Student: The target is an adenine methyltransferase from Porticoccus sp.

Target sequence: MSRTDWETPQDFFDELDKEFHFRLDVCANDDNAKCNNYITEKLNGLTREWTDRFDLLNSCWMNPPYDRSIGLWMKKAYEESQKGNTVVCLIQGRSTDTKWWHNYVMKSSEIRFIKNRLHFGMDGKFSRANISSVVVIFRPYCKGYPTLSSIDTKGKELRERR

Starting binder sequence: MEIRFSSYDGKYEYELEIDRERGEVIAYLRRDGELLARIKVRNDEGGELDVEEELLVPEDREIRHEARYAKDVAIRAFHRFLR

Co-folded model of the target and the binder:
């Protein structure tokens, strides 16, 4: 169950969309796409250009398959950011010891840790995730180490008490 | 060269000034005509990207996010038109 079948909760997506103004869902199907423009599994986003090089506003949403290909998707997301894209990725909050985590995630701009578990949809039913989730944000031409923060399952920043 | 656009809900307005002679991009973020932020992007003396961000009003979460968006757009415009 690591296909592009799973649907991100709409309210979570909508909160990030207010911030990033997403134009392209790079890993979707006709039933779960979050953007009017999207790349299906058959078209394979790993092999496509995610940017219109004349579109200054392009921001991409990525909820990739959670399987052995994940490193290829994180590599692609990083590479697209180096072409000027913003790429916002929703991935599991594990595998921090892998080469792809250190080669690509640790070159991102931000990692937002989601407190509690998201409920992902399939066939109109939403189920609580067994694994934690994080948002990894690659900003245009990002370099250096990511900043870290926390958000809730609605995508809102968690307030810090002083 | 000037490029202008709005957020999808029309609440925020973005203006980019791209100056090839000075080698810089200036982005302006407005709401109802009020200037909220200004972002300048240029190369420094070492050829590295220099980004100056000025918030002209008290920051709230929404304004912070829109200013970050404007910054990303300005950086992309710099690379597109001035590199």
């Amino acid at each position: 169950m690591s296909r592009t079948d799973w649907e991100t909760p709409q309210d979570f997506f909508d909160e990030l969309d207010k911030e990033f103004h997403f134009r392209l869902d790079v890993c979707a199907n006709d039933d779960n796409a979050k953007c009017n423009n999207y790349i299906t599994e058959k078209l394979n986003g790993l092999t496509r250009e995610w940017t219109d090089r004349f579109d200054l506003l392009n921001s991409c949403w990525m909820n990739p398959p959670y399987d052995r290909s994940i490193g290829l998707w994180m590599k692609k997301a990083y590479e697209e950011s180096q072409k000027g894209n913003t790429v916002v990725c929703l991935i599991q909050g594990r595998s921090t010891d892998t080469k792809w985590w250190h080669n690509y995630v640790m070159k991102s701009s931000e990692i937002r840790f989601i407190k509690n578990r998201l409920h992902f949809g399939m066939d109109g039913k939403f189920s609580r995730a067994n694994i934690s989730s994080v948002v990894v944000i690659f900003r245009p031409y990002c370099k250096g180490y990511p900043t870290l923060s926390s958000i809730d399952t609605k995508g809102k920043e968690l307030r810090e008490r002083r | 060269m000037e490029i202008r656009f709005s957020s999808y809900d029309g609440k925020y307005e973005y203006e980019l000034e791209i100056d090839r002679e000075r080698g810089e991009v200036i982005a302006y973020l407005r709401r109802d005509g009020e200037l909220l932020a200004r972002i300048k992007v240029r190369n420094d003396e070492g050829g590295e990207l220099d980004v100056e961000e000025e918030l002209l009003v008290p920051e709230d979460r929404e304004i912070r996010h829109e200013a970050r968006y404007a910054k990303d757009v300005a950086i992309r415009a710099f690379h597109r038109f001035l590199r």

Tutor: All structures and outcomes here come from computational prediction rather than measurement, so real binding may differ.

Student: What happens when the binder's arginine 61 changes to leucine?

Tutor: The modelled interface is about as good as before. This helix position gives up a salt bridge with the target's Glu15 and only grazes its Glu157. The binder's Arg68 gains a bridge to the target's Glu19, which may compensate. The starting design remains the reference, meaning the best so far.

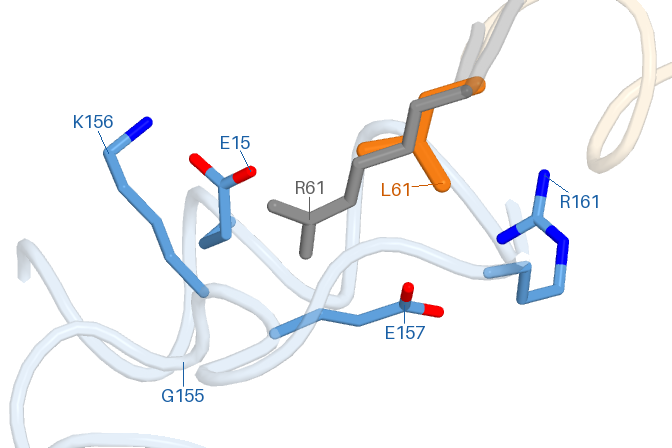
Arginine 61 to leucine near the target's Glu15 and Glu157, with the old side chain in gray, the new one in orange and target residues in blue. Throughout, dashed lines are the polar contacts of just the one model drawn; the discussion ignores those that don't recur across predictions.

Student: And valine 73 to isoleucine?

Tutor: That design is expected to be a stronger binder and becomes the reference. Both side chains reach from the helix to the target's Leu57, but isoleucine's extra carbon probably fills the hydrophobic contact better. Nearby, the binder's Phe5 takes over from Ala77 in packing against the target's Leu56.

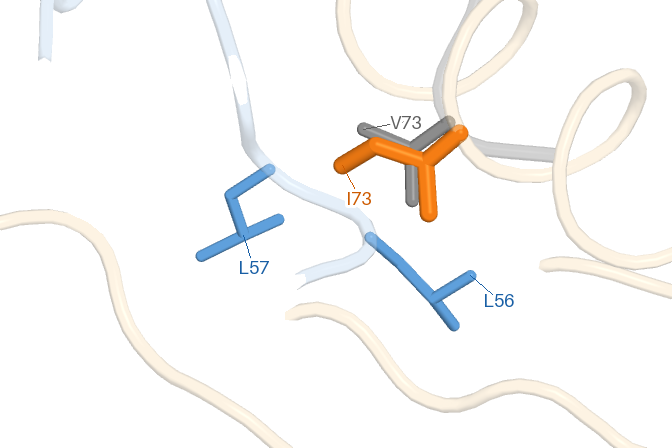
Valine 73 to isoleucine beside the target's Leu56 and Leu57.

Student: What about arginine 64 to lysine, glutamate 66 to glutamine and arginine 76 to leucine?

Tutor: The modelled interface deteriorates sharply. Lys64 loses arginine's salt bridges to the target's Glu157 and Glu160, while Gln66 still hydrogen-bonds to its His21. Arg76 donates hydrogen bonds to the target backbone at Asp55, Leu56, Asn58 and Gly84; leucine can pack there but cannot make those bonds. The lost arginine contacts are likely causes, though this step cannot separate them.

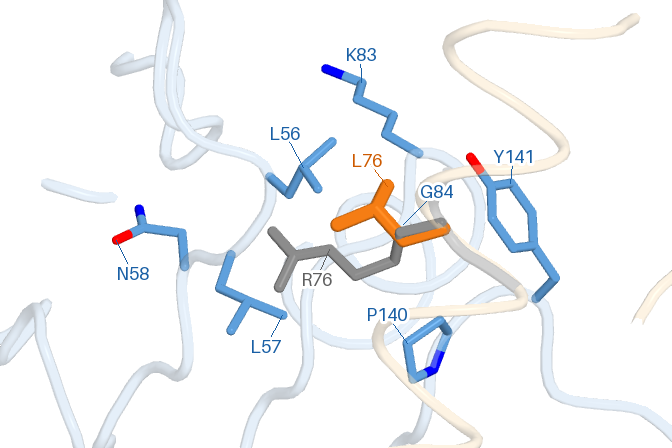
Arginine 76 to leucine among the target's Leu56, Asn58, Gly84 and Tyr141.

Student: Suppose we change serine 7 to tyrosine, tyrosine 8 to lysine and histidine 65 to tyrosine.

Tutor: A stronger binder is expected, and all three mutations enter the reference. On the first strand, Tyr7 reaches the target's Leu56 and Leu57, where serine has no steady contact; position 8 has none before or after. On the helix, histidine rests against the target's Glu19 and hydrogen-bonds to Glu157, whereas Tyr65 bonds to Glu15 and lies along Glu15, Lys18 and Glu19. The added aromatic packing plausibly helps, but neither tyrosine can take sole credit.

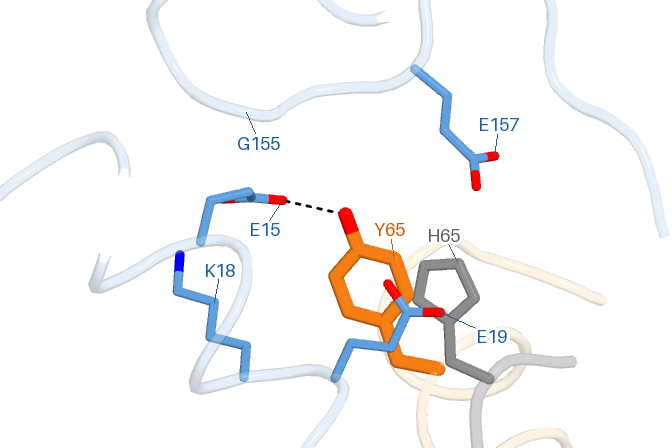
Histidine 65 to tyrosine beside the target's Glu15, Lys18 and Glu19.

Student: How about phenylalanine 5 to asparagine, aspartate 72 to glutamate and alanine 77 to leucine?

Tutor: This is expected to be a much weaker binder. Asn5 loses phenylalanine's contact with the target's Leu56, the larger Leu77 now packs there, and Tyr7 loses the target's Leu57. Glu72 preserves the salt bridge to the target's Arg139 and adds a hydrogen bond to Thr86. Disturbed packing around the target's leucines is one possible explanation.

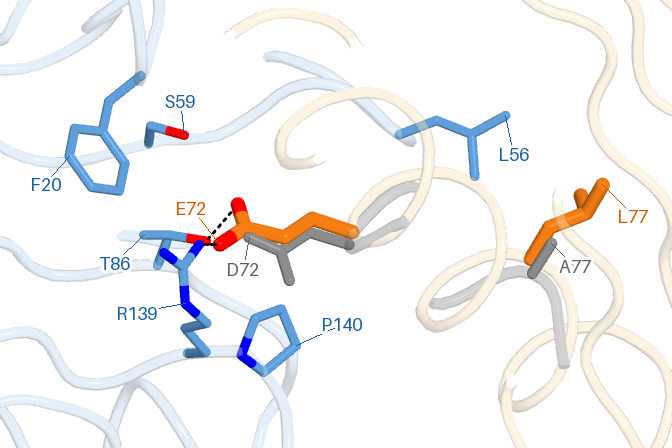
Aspartate 72 to glutamate and alanine 77 to leucine, with the target's Leu56, Thr86, Arg139 and Pro140.

Student: What does glutamate 66 to isoleucine do alone?

Tutor: It makes the modelled interface deteriorate severely. Glutamate hydrogen-bonds to the target's His21, which isoleucine hardly reaches, and the neighbouring Tyr65 stops packing against the target's Glu15. Beyond the missing bond, a branched, hydrophobic side chain may sit poorly in this polar spot.

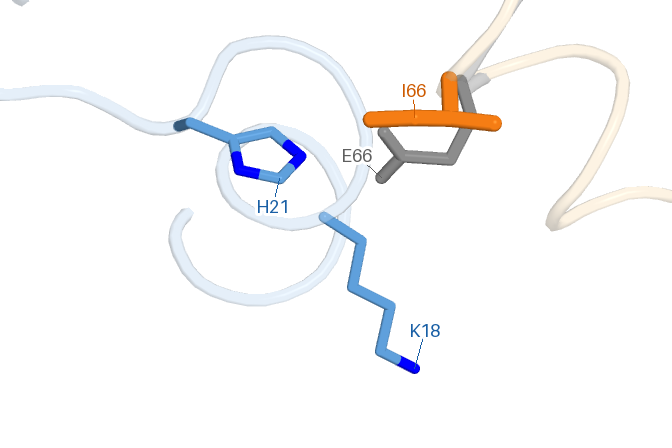
Glutamate 66 to isoleucine near the target's Lys18 and His21.

Student: And tyrosine 7 to phenylalanine, glutamate 48 to glycine and glutamate 53 to serine?

Tutor: Predicted binding is essentially unchanged, so the reference stays. Phe7 keeps the target's Leu57 but lets go of Leu56. The binder's fifth strand loses its salt bridges, from Glu48 to the target's Lys143 and from Glu53 to its Arg162. These charge pairs seem dispensable, perhaps because water competes for them.

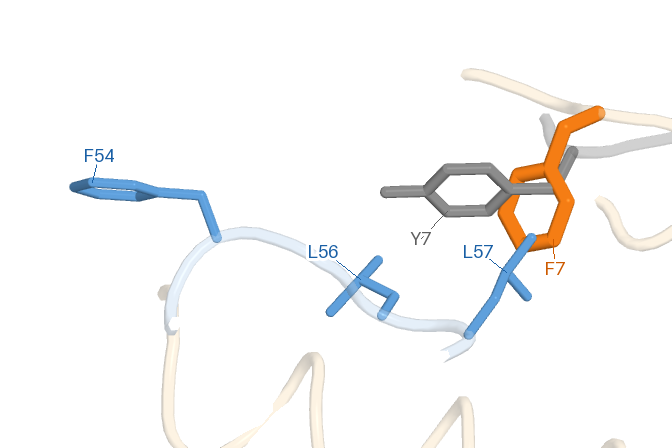
Tyrosine 7 to phenylalanine near the target's Phe54, Leu56 and Leu57.

Student: Take aspartate 72 to alanine, arginine 76 to isoleucine and histidine 79 to leucine.

Tutor: A far weaker binder is expected, and the prediction cannot place it reliably on the target. In the reference, Asp72 pairs with the target's Arg139, Arg76 bonds to its backbone and Thr86, and His79 rests against its Tyr141. Removing these polar groups from one helix face probably takes away what positions the binder, though their separate contributions are unclear.

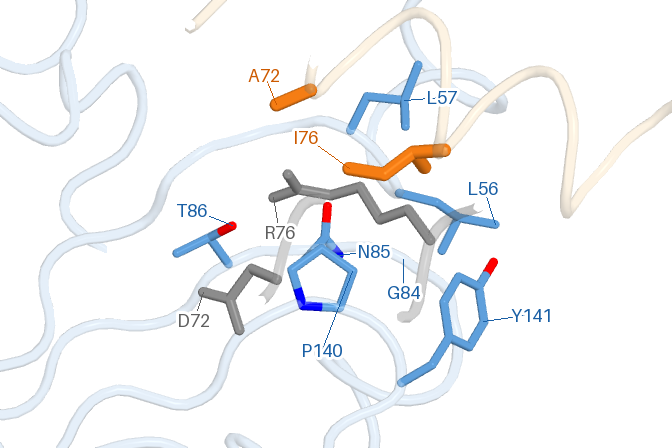
Arginine 76 to isoleucine and aspartate 72 to alanine, with the target's Leu56, Gly84, Thr86 and Pro140.

Student: What comes of tyrosine 7 to serine, glutamate 66 to serine and arginine 68 to glutamine?

Tutor: The modelled interface holds about level, and the reference is kept. Ser7 leaves the target's leucines, and Ser66 loses the bond to its His21. Gln68 packs against the target's Arg139, giving up salt bridges to Glu19 and Glu157 but escaping the like charge of Arg112. The binder's Phe5 reaches the target's Leu57, and Lys8 pairs with its Asp17, possibly offsetting the losses. So the hydrogen bond from position 66 is not always needed.

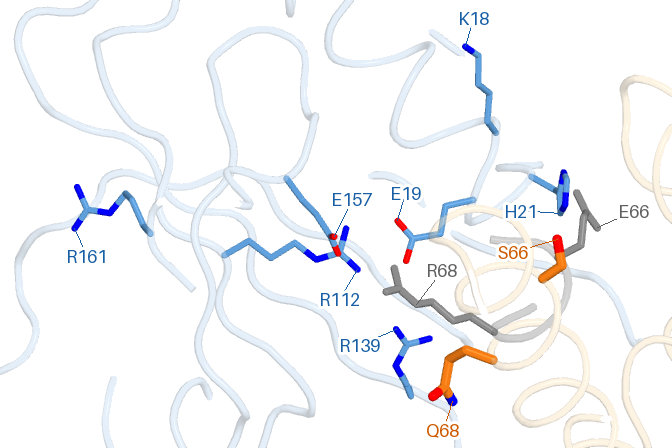
Arginine 68 to glutamine and glutamate 66 to serine, with the target's Glu19, His21, Arg112 and Arg139.

Student: Now phenylalanine 5 to lysine, leucine 49 to valine and arginine 80 to lysine?

Tutor: The modelled interface improves, and the reference takes all three. Lys80 keeps arginine's packing against the target's Phe54 and adds a hydrogen bond to the backbone of Arg53. Lys5 only brushes the target's Leu56, so a ring there appears unnecessary, and position 49 has no lasting target contact either way. The new bond may help, but these mutations are not tested separately.

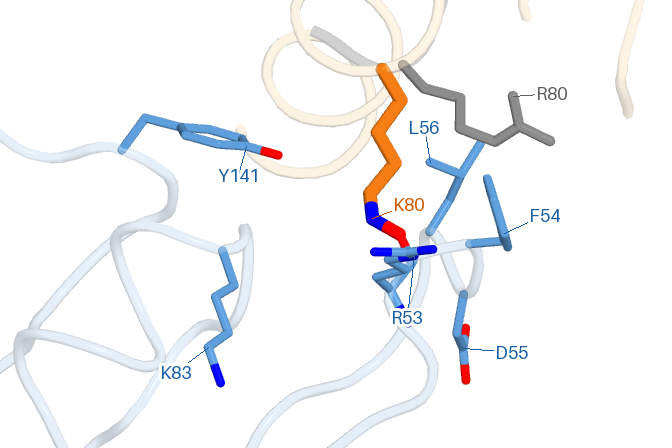
Arginine 80 to lysine beside the target's Arg53 and Phe54.

Student: What about just aspartate 72 to valine?

Tutor: The design is expected to be a far weaker binder, with no dependable binding position. Aspartate packs against the target's Arg139 and Pro140 and balances the arginine's charge. Valine is similar in size but uncharged, which suggests that the salt bridge matters greatly, although valine's branching may also hurt.

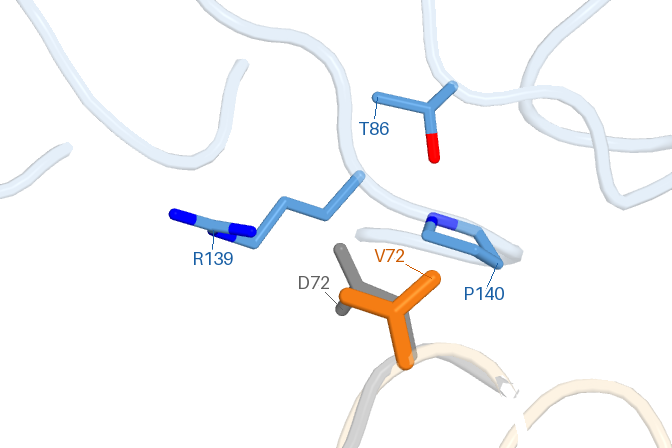
Aspartate 72 to valine, laid onto the reference's pose, with the target's Thr86, Arg139 and Pro140.

Student: And aspartate 9 to asparagine, tyrosine 14 to arginine and aspartate 72 to alanine?

Tutor: The modelled interface deteriorates drastically, leaving the binder's placement uncertain. In the reference, Asp9 hydrogen-bonds to the target's His21 and Tyr14 skims it. Those strand mutations may contribute, but Ala72, like valine, cannot pair with the target's Arg139, and that may be enough.

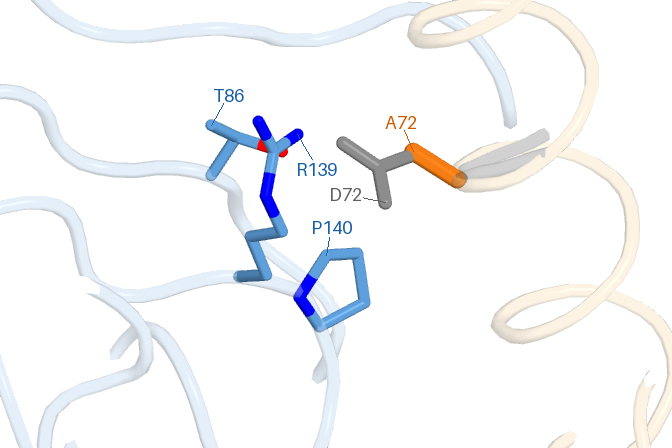
Aspartate 72 to alanine, superimposed on the reference's pose, near the target's Thr86, Arg139 and Pro140.

Student: How do glutamate 59 to tyrosine, lysine 80 to proline and phenylalanine 81 to aspartate fare?

Tutor: Together they are expected to give a weaker binder. Pro80 loses lysine's contacts with the target's Arg53 and Phe54, and proline tends to disrupt a helix. Asp81 puts a charge where phenylalanine grazes the target's Leu56, while loop position 59 loses only faint contacts with its Arg161 and Arg162. The helix end is the likelier source of trouble.

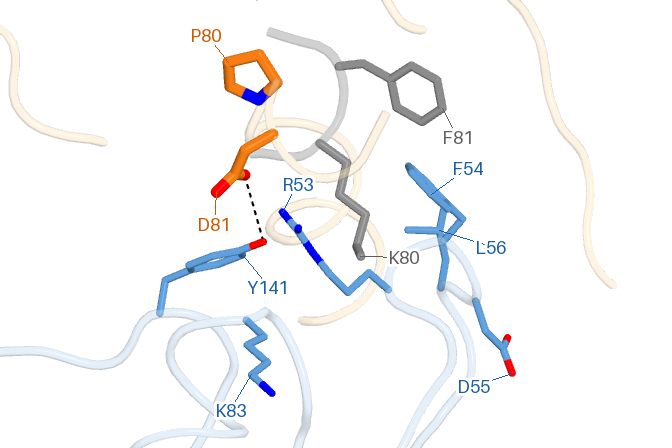
Lysine 80 to proline and phenylalanine 81 to aspartate, near the target's Arg53, Phe54 and Leu56.

Student: What of tyrosine 7 to leucine, aspartate 72 to tyrosine and histidine 79 to methionine?

Tutor: Here the modelled interface deteriorates greatly. Leu7 still packs against the target's Leu56 and Leu57, Met79 against its Tyr141, and Tyr72 against its Arg139 and Pro140. The salt bridge from position 72 is gone, however, and Arg68 loses its bridge to the target's Glu157. Packing apparently cannot replace the charge at 72.

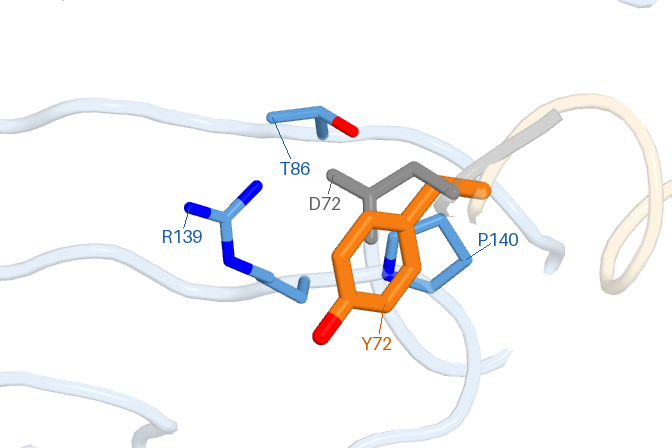
Aspartate 72 to tyrosine beside the target's Thr86, Arg139 and Pro140.

Student: And glutamate 66 to arginine by itself?

Tutor: Expect a much weaker binder. Arginine makes only glancing contact with the target's His21, which also loses its hydrogen bond to the binder's Asp9. A long, positive side chain may be unwelcome near the target's Lys18. Since serine is tolerated in one combination and isoleucine is not tolerated alone, poor fit may matter more than glutamate's missing bond.

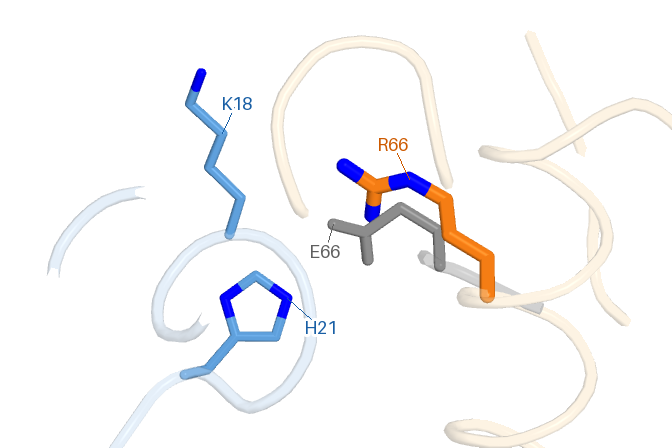
Glutamate 66 to arginine near the target's Lys18 and His21.

Student: Consider tyrosine 7 to serine, aspartate 72 to glutamate and lysine 80 to arginine.

Tutor: No real change is predicted, and the reference stands. Glu72 keeps the bridge to the target's Arg139 and bonds to Thr86, while Arg80 bonds to the target backbone at Phe54 instead of Arg53. Ser7 leaves the target's Leu56 and Leu57, but the binder's Ile3 and Lys5 cover them. Glutamate seems acceptable at 72, pointing to Asn5 or Leu77 as the problem in its earlier combination.

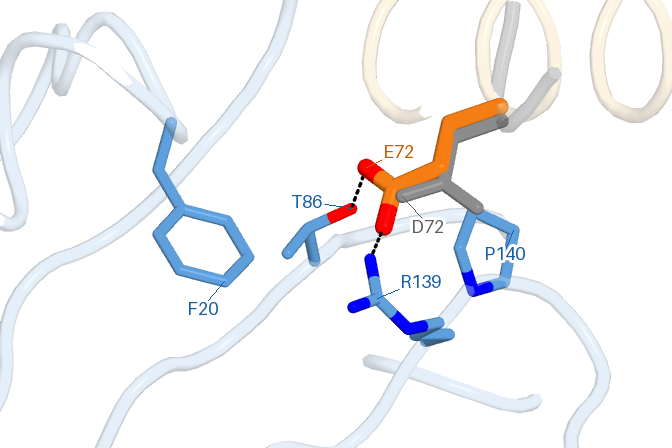
Aspartate 72 to glutamate with the target's Phe20, Thr86, Arg139 and Pro140.

Student: What about aspartate 9 to threonine, tyrosine 65 to leucine and glutamate 66 to serine?

Tutor: The modelled interface deteriorates by a wide margin. Thr9 touches the target's His21, but neither it nor Ser66 keeps a hydrogen bond to it. Leu65 holds only the target's Glu19, losing tyrosine's contacts with Glu15 and Lys18. Ser66 is tolerated alongside Asp9 and Tyr65, so the combined losses may be what hurts.

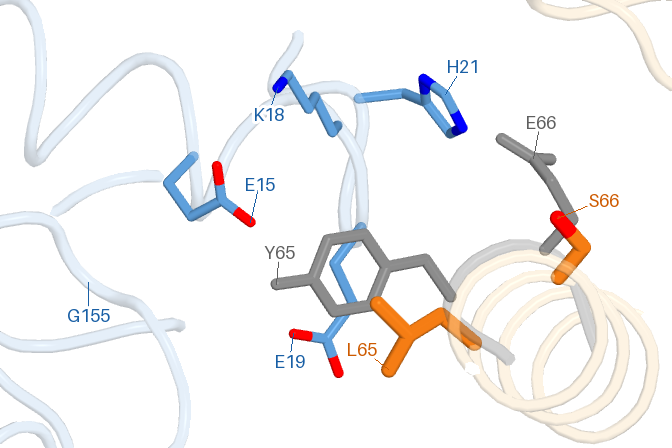
Tyrosine 65 to leucine and glutamate 66 to serine, with the target's Glu15, Lys18, Glu19 and His21.

Student: Which design comes out best overall?

Tutor: The current reference, which carries Lys5, Tyr7, Lys8, Val49, Tyr65, Ile73 and Lys80. It is expected to be a much stronger binder than the starting design, and its interface is predicted with confidence.

Final sequence: MEIRKSYKDGKYEYELEIDRERGEVIAYLRRDGELLARIKVRNDEGGEVDVEEELLVPEDREIRYEARYAKDIAIRAFHKFLR

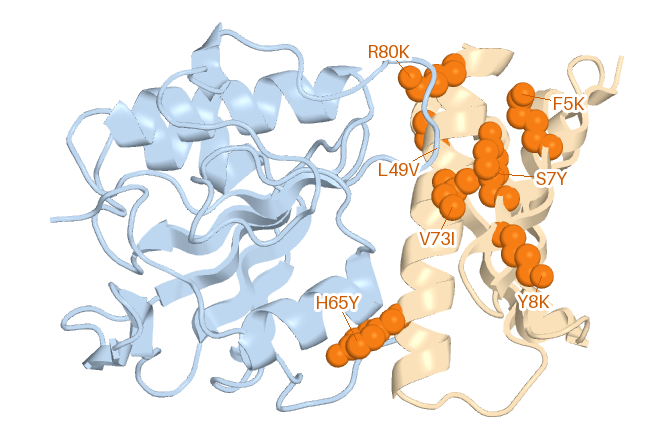
The final complex, with the target in pale blue, the binder in pale orange and side chains that differ from the start as orange spheres.

Student: So what does this target want from a binder?

Tutor: The predictions favor a helix that combines polar anchors with hydrophobic packing, helped by the first strand. The clearest preference is an acidic residue at binder position 72, facing the target's Arg139. Isoleucine suits 73, against the target's Leu57, and glutamate suits 66, beside its His21.

Evidence from combined mutations also favors Arg76 for bonding to the target backbone, Tyr65 along the target's Glu15, Lys18 and Glu19, and lysine or arginine at 80 beside its Phe54. Throughout the improvements, the binder keeps Arg64 near the target's Glu157 and Glu160, Tyr69 against its Phe20 and His21, and His79 against its Tyr141. Position 7 is more forgiving when neighbours cover the target's leucines, and the salt bridges from 48, 53 and 61 appear optional.

The predictions argue against uncharged residues at 72 and isoleucine or arginine at 66. Less certainly, they disfavor hydrophobic replacements for Arg76, proline at 80, and losing the bonds from both Asp9 and Glu66 to the target's His21.